# A minibinder for a Bacillota phospho-sugar glycosidase domain-containing protein

Target sequence: MITLNMVDDIIISNCYPSAQELAELKDLDCQLVTFDVQSLIELPKIEKKILFEELHFHRGDINEYMIRSTQSRVKYKGYHFDVLHTPEIIHKGDIVIESSEYGHYAGELQIALKDMKNSGMSNVVGRIKDEEIMILDYIKPWQKFRLREIKESTCCI

Starting binder: MREMIKKIMKRAAKMHKEKMKKMSKAKTKKELEKVKKEIRKQDRGYPAMLRNADSIENKKERKEIRKEIQAMRKAFREDYRKRLRKVRKRL

Predicted complex (target, then binder):
């Protein structure tokens, strides 16, 4: 039987092998964190692509409120992002695609790290499965991530 | 990825200890059922740890960390069942 102390011992013993630094750089480049996400609204095709089909990475900015994935802002420049669903409070684990009312940030995907007020311009389009939200506390700057849509039959059964 | 998963496992161990303590203090069947729901919710988080471990390219490291995750889940389930039996006898 594995005890709580064994988990701590394993973590300490494997925390920092220096010979692994080059392999760790390659692993970071290939590593992908995947979150299961509940859709909150029906989305236009482009915005559903941003949410579930695009590969994202954590911008390196230190920001205690949001993880920002900015590539969709550039890739879909010129697309109009309607205001769709803007609840007063954005909760930790909520996923945002910024509307065109937000100006320069239109189309940016963000993941909330804390509860915050919605300006009325940020579409809350999805939510990370509750049991996975704590993973957000450990995602590293510049790590790649994907959002995987939760199927309704899995949720009901 | 290995470092991230190990930090998550350490936090999960802390959360398990807190849930077991909360369960042992339950004074009513309603309070017990509420804690049981929280414990089941935490148990549903292990598939995500395993899925993310699968992105580790090094086969030996992947196999080791998957074994650690699965062993921890098994140990916590056994601990939970043992403690639940004691609480049920008291209530």
């Amino acid at each position: 039987m594995i005890t709580l102390n064994m988990v701590d011992d394993i973590i300490i013993s494997n925390c920092y092998p220096s010979a692994q630094e080059l392999a760790e750089l390659k692993d970071l480049d290939c590593q992908l964190v995947t979150f299961d996400v509940q859709s909150l609204i029906e989305l236009p095709k482009i915005e559903k692509k941003i949410l579930f089909e695009e590969l994202h990475f954590h911008r390196g900015d230190i920001n205690e409120y949001m993880i920002r994935s900015t590539q969709s802002r550039v890739k879909y420049k010129g697309y109009h992002f309607d205001v769709l669903h803007t609840p007063e409070i954005i909760h930790k684990g909520d996923i945002v695609i910024e509307s065109s009312e937000y100006g320069h940030y239109a189309g940016e995907l963000q993941i909330a790290l804390k509860d915050m007020k919605n300006s009325g311009m940020s579409n809350v389009v999805g939510r990370i499965k509750d049991e996975e939200i704590m993973i957000l506390d450990y995602i590293k700057p510049w790590q790649k991530f994907r959002l995987r849509e939760i199927k309704e039959s899995t949720c009901c059964i | 990825m290995r470092e991230m998963i190990k930090k998550i496992m350490k936090r999960a161990a802390k959360m398990h200890k807190e849930k077991m303590k909360k369960m042992s203090k339950a004074k009513t069947k309603k309070e017990l059922e509420k804690v049981k729901k929280e414990i089941r919710k935490q148990d549903r988080g292990y598939p995500a740890m395993l899925r993310n471990a699968d992105s580790i390219e090094n086969k030996k490291e992947r196999k080791e960390i998957r074994k650690e995750i699965q062993a921890m889940r098994k140990a916590f389930r056994e601990d939970y069942r043992k403690r639940l039996r004691k609480v049920r006898k008291r209530l």

All structures and binding outcomes here are computed predictions, not measurements.

## The binder's helices and the loop at position 57

Suppose someone swaps R11->H and E57->L into the starting binder. Would that be an upgrade for binding?

Prediction: No, a large downgrade. In helix 1, the binder's R11 lies against target M134 and Y138 and forms a salt bridge with D137, while its loop residue E57 grazes target C30. The mutant cannot be placed reliably on the target. Shorter and usually neutral, histidine probably cannot keep the bridge, though either mutation could be responsible.

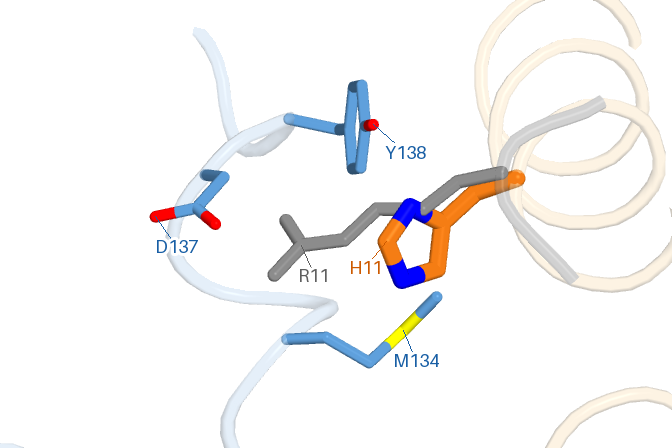
R11->H beside target M134, D137 and Y138, with the old side chain gray, the new one orange and target residues blue. Here and below, any dashes link polar atoms that lie close in one sampled model; a bond that most other predictions lack is treated as absent in the text.

Statement: R40->Q with K59->P would impair recognition of the target. True?

Prediction: Not true; recognition stays steady. Neither binder position, in helices 2 and 3 respectively, holds a lasting target contact before or after. The starting design remains the incumbent, the best so far.

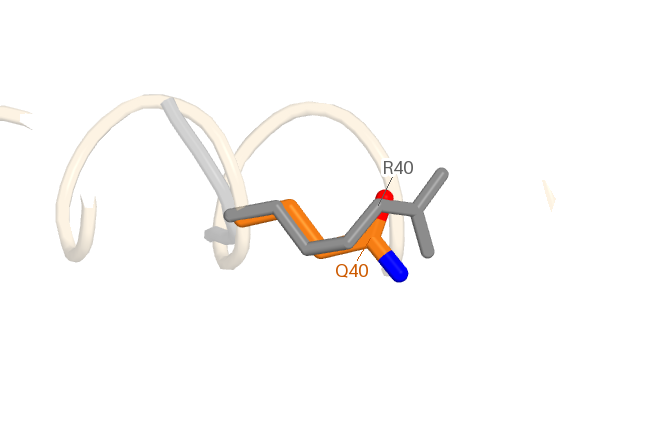
R40->Q, with no target residue near enough to draw.

True or false: E68->A with R81->H would cost the binder some of its binding.

Prediction: False; binding is retained. Both helix 3 positions stay out of regular contact with the target. Binder R51 adds a hydrogen bond to target T34, but with no overall gain, the incumbent stands.

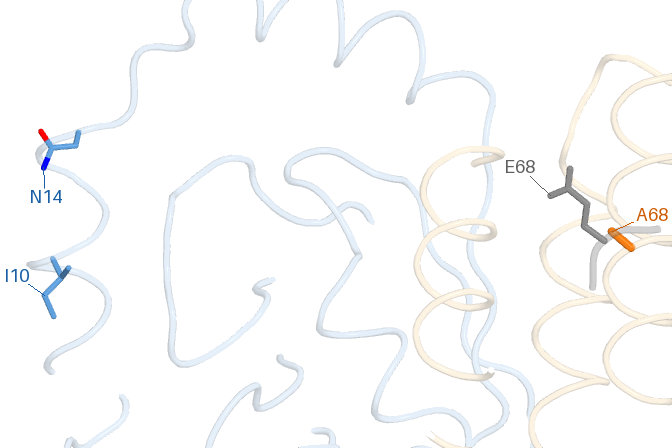
E68->A, shown with target I10 and N14.

What's the binding outcome of R40->Q with D43->Y?

Prediction: A reduction. Neither helix 2 position touches the target consistently in either design, yet the binder shifts its pose. R40->Q was tolerated earlier, which casts suspicion on the bulky tyrosine or the pairing, but the contacts offer no explanation.

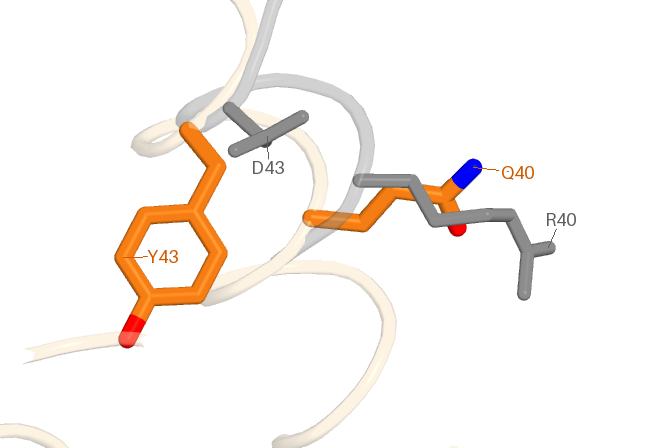
D43->Y and R40->Q, with no target residue in drawing range.

Is the mutant with A48->G and E57->I better, worse or a tie?

Prediction: Much worse. The binder's A48, in helix 2, rests on target E132, and the mutant has no dependable pose. Glycine removes that small contact surface and may loosen the helix. However, E57 is again replaced by a hydrophobic residue, so the blame cannot be assigned.

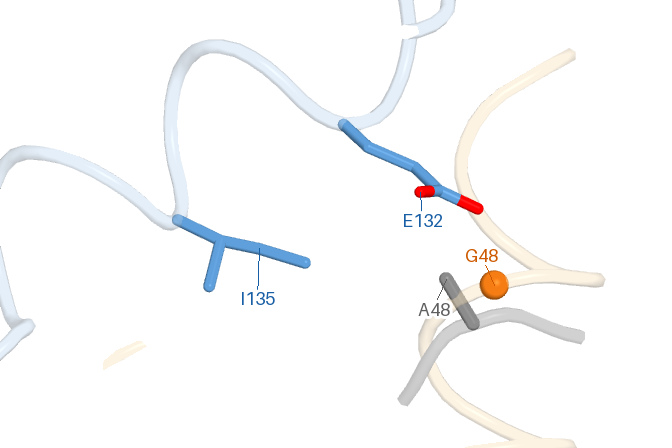
A48->G near target E132 and I135.

Suppose someone introduces A13->T and E57->A. Would binding get an upgrade?

Prediction: No, a downgrade. Binder A13, in helix 1, has no persistent target contact, and E57 only brushes target C30, yet the mutant's placement is uncertain. Leucine, isoleucine and alanine at 57 have now all accompanied losses. The glutamate may matter more than its light contact suggests, although it is never changed alone.

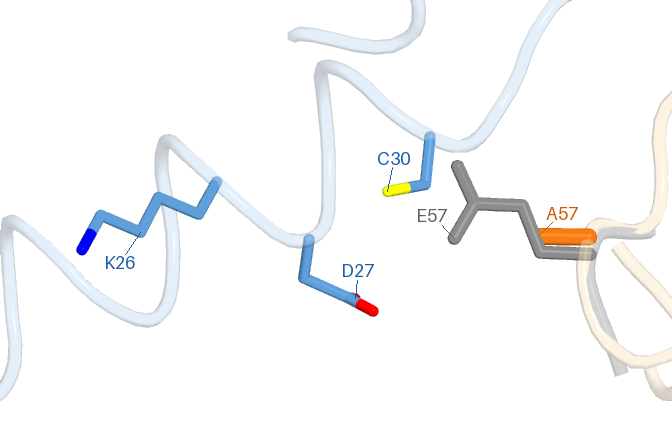
E57->A near target K26, D27 and C30.

## Along helix 2

Statement: P47->D with S55->G would impair recognition. True?

Prediction: Not true; recognition improves greatly. Binder position 47 has no stable target contact as either residue, and glycine gives up S55's faint touch on target Q31 and L32. Elsewhere, binder K41 now leans on target E131, and R51 trades packing against target T34 for an added hydrogen bond to it.

Removing a proline may let helix 2 form more regularly, and glycine may ease the turn at its end, but their shares cannot be separated. This mutant becomes the incumbent, and both mutations carry forward.

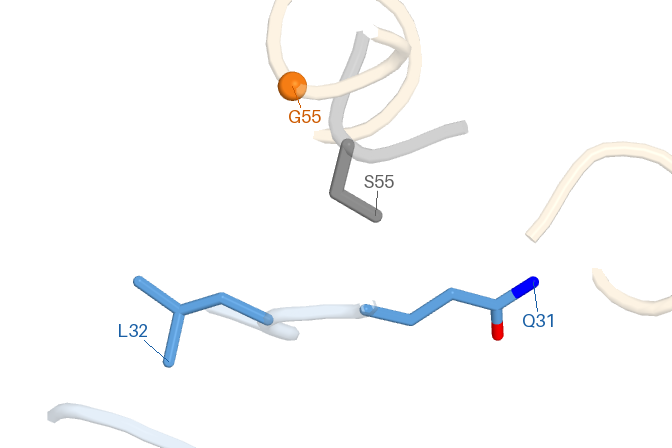
S55->G beside target Q31 and L32.

True or false: M15->W with R51->W would cost the incumbent some binding.

Prediction: True, a great deal is lost. The binder's R51 hydrogen-bonds to target T34, including its backbone, and forms salt bridges with D36 and E132, despite lying against the like-charged R148. Binder M15, in helix 1, touches target M134. With the tryptophans, no convincing complex emerges. An uncharged ring cannot reproduce the arginine's network, a likely cause, though crowding at 15 could contribute.

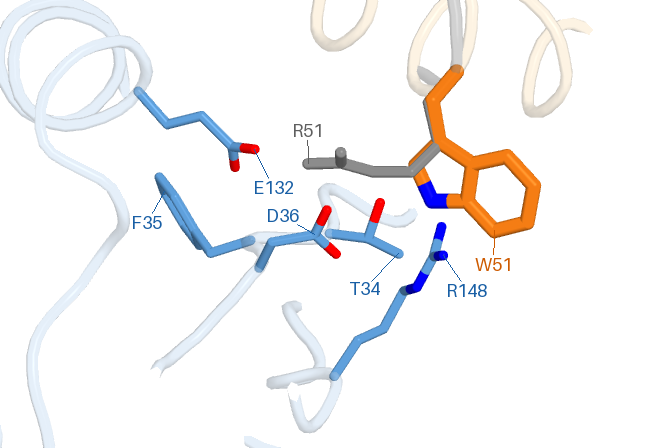
R51->W, laid onto the incumbent's pose, with target T34, F35, D36, E132 and R148.

What happens to binding with K41->Q and D43->Y?

Prediction: An improvement. Binder K41 contacts target E131, whereas Q41 rests on both D130 and E131. Y43 reaches the target's C-terminal I157, which D43 did not engage. Binder R40 and F76 also settle against I157, and binder I8 gains target M134.

An aromatic ring suits the nonpolar isoleucine and plausibly helps gather this cluster. Yet D43->Y accompanied a loss earlier, so any benefit seems to depend on the surrounding sequence. Both mutations carry forward in the new incumbent.

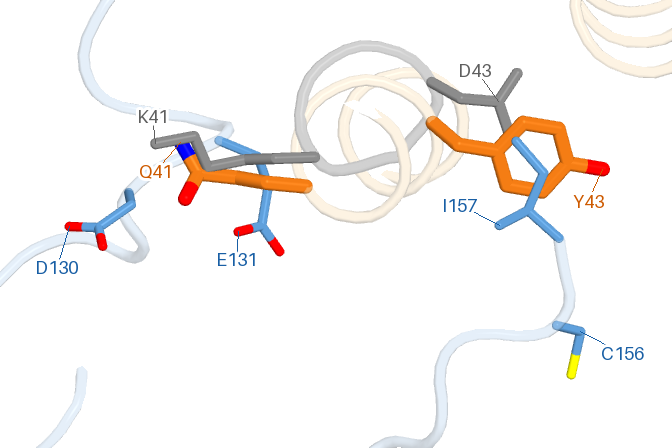
K41->Q and D43->Y with target D130, E131, C156 and I157.

## Helix 1 and the rest of the binding face

Which label fits M4->K with M23->L: better, worse or tie?

Prediction: Worse, by a wide margin. The binder's M4 nestles against target V33 and Y138, while M23, further along helix 1, makes no lasting target contact. The mutant lacks a well-defined pose, probably because lysine brings a charge into a hydrophobic patch.

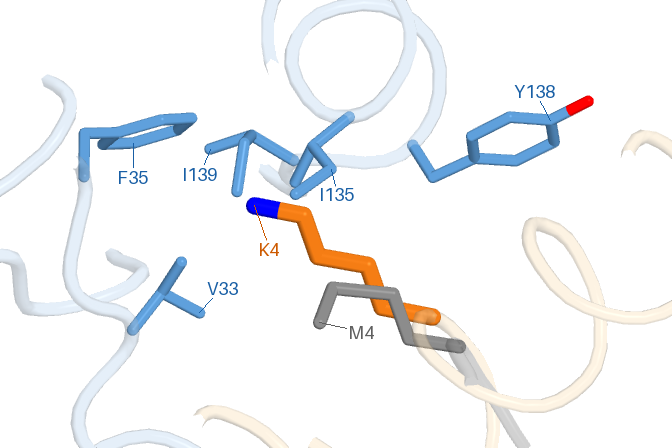
M4->K, overlaid on the incumbent's pose, with target V33, F35, I135, Y138 and I139.

Suppose someone swaps in R11->Y and K63->A. Is that an upgrade for binding?

Prediction: No, a downgrade. Binder Y11 keeps target M134 but loses the arginine's packing on Y138 and its salt bridge with D137. Binder M15 also slips off target M134. Position 63, in helix 3, engages the target in neither form. Together with the histidine result, this suggests that position 11 needs reach and positive charge.

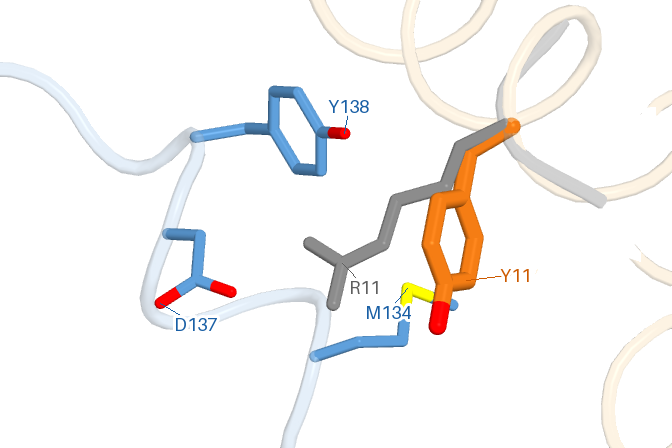
R11->Y beside target M134, D137 and Y138.

Statement: K27->R with K86->A would impair recognition. True?

Prediction: Not true; recognition is about the same. These binder positions, in a loop and in helix 3, have no regular target contact before or after, which probably explains the tolerance. Neither mutation is kept.

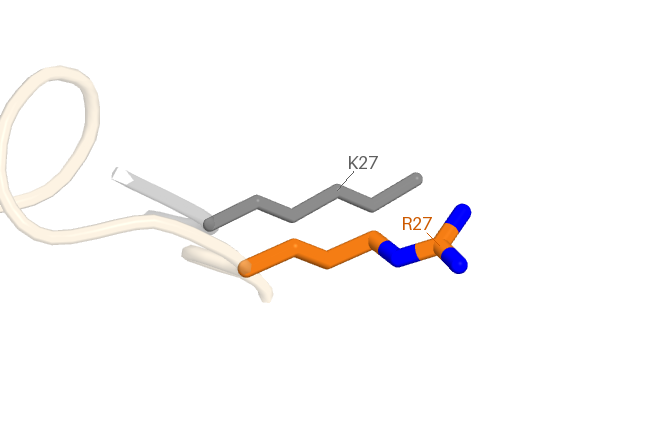
K27->R, with no target residue close enough to show.

True or false: M4->K with M49->L would cost binding.

Prediction: True, binding falls sharply. Binder M49, in helix 2, has no steady hold on the target, whereas M4 covers target V33 and Y138. Again no trustworthy pose results. A repeat loss with a different companion mutation strengthens the inference that lysine is a poor fit at 4.

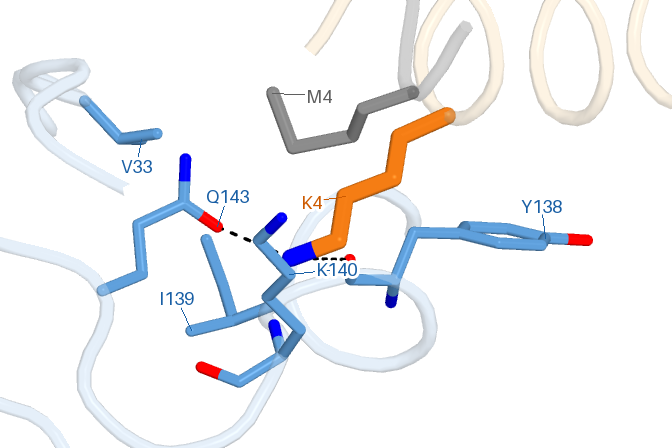
M4->K with target V33, Y138, I139, K140 and Q143.

What's the binding outcome of K30->E with R40->Q?

Prediction: No meaningful shift. Binder position 30, in helix 2, stays out of contact. Q40 lies against target I157 as R40 does, so that contact apparently needs no charge. Binder R77 also meets I157, but the incumbent stays.

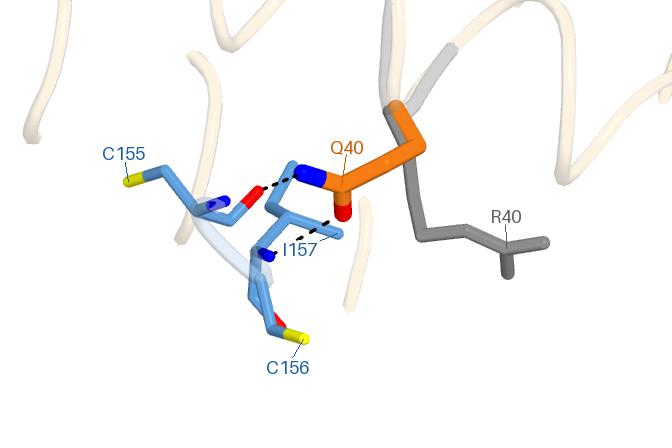
R40->Q beside target C155, C156 and I157.

Tag the mutant with M4->S and N52->D: better, worse or tie?

Prediction: Far worse. Besides M4's hydrophobic contacts, the incumbent uses binder N52, in helix 2, to touch target V33 and hydrogen-bond to the backbone of T34. The mutant has no reliable placement. Serine is probably too small and polar to replace methionine, and aspartate lacks asparagine's hydrogen-donating amide. Either change could explain the loss.

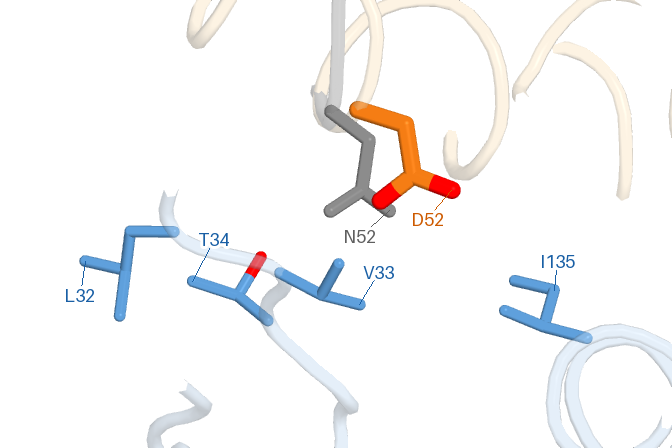
N52->D, superimposed on the incumbent's pose, with target L32, V33, T34 and I135.

## What the target wants

The best design carries K41->Q, D43->Y, P47->D and S55->G. Its predicted binding is far better than the starting binder's, and its interface is modelled with confidence.

Best binder sequence: MREMIKKIMKRAAKMHKEKMKKMSKAKTKKELEKVKKEIRQQYRGYDAMLRNADGIENKKERKEIRKEIQAMRKAFREDYRKRLRKVRKRL

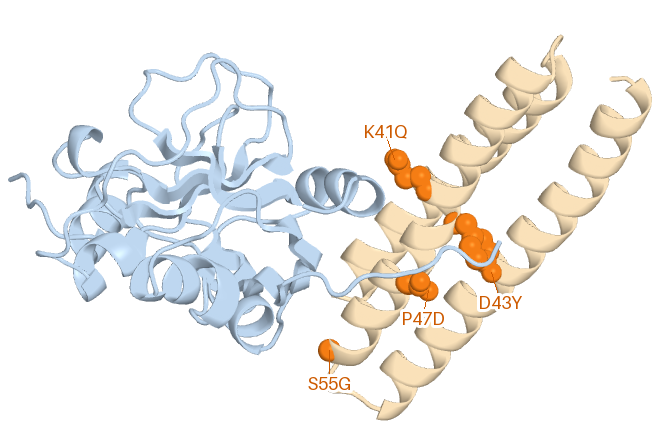
The whole final complex, with the target pale blue, the binder pale orange and side chains that differ from the start as orange spheres.

The predictions favor hydrophobic side chains on helix 1. Binder M1, M4, I8 and M15 spread across a target surface that includes V33, M134, I135 and Y138. Position 11 suits arginine, which combines packing with a salt bridge to target D137.

On helix 2, they favor polar partners for the target's acids and exposed backbone: binder R44 for target E131, R51 for T34, D36 and E132, and N52 for T34. Small A48 fits against target E132. Aspartate at 47 with glycine at 55 is favored as a pair, as is glutamine at 41 with tyrosine at 43. In that setting, Y43 joins binder R40, F76 and Y80 around target I157.

The predictions argue against lysine or serine at binder position 4, rings in place of R11 or R51, and nonpolar replacements for E57, with caution also over glycine at 48 and aspartate at 52. Because every mutant combines mutations, these single-position preferences remain inferences.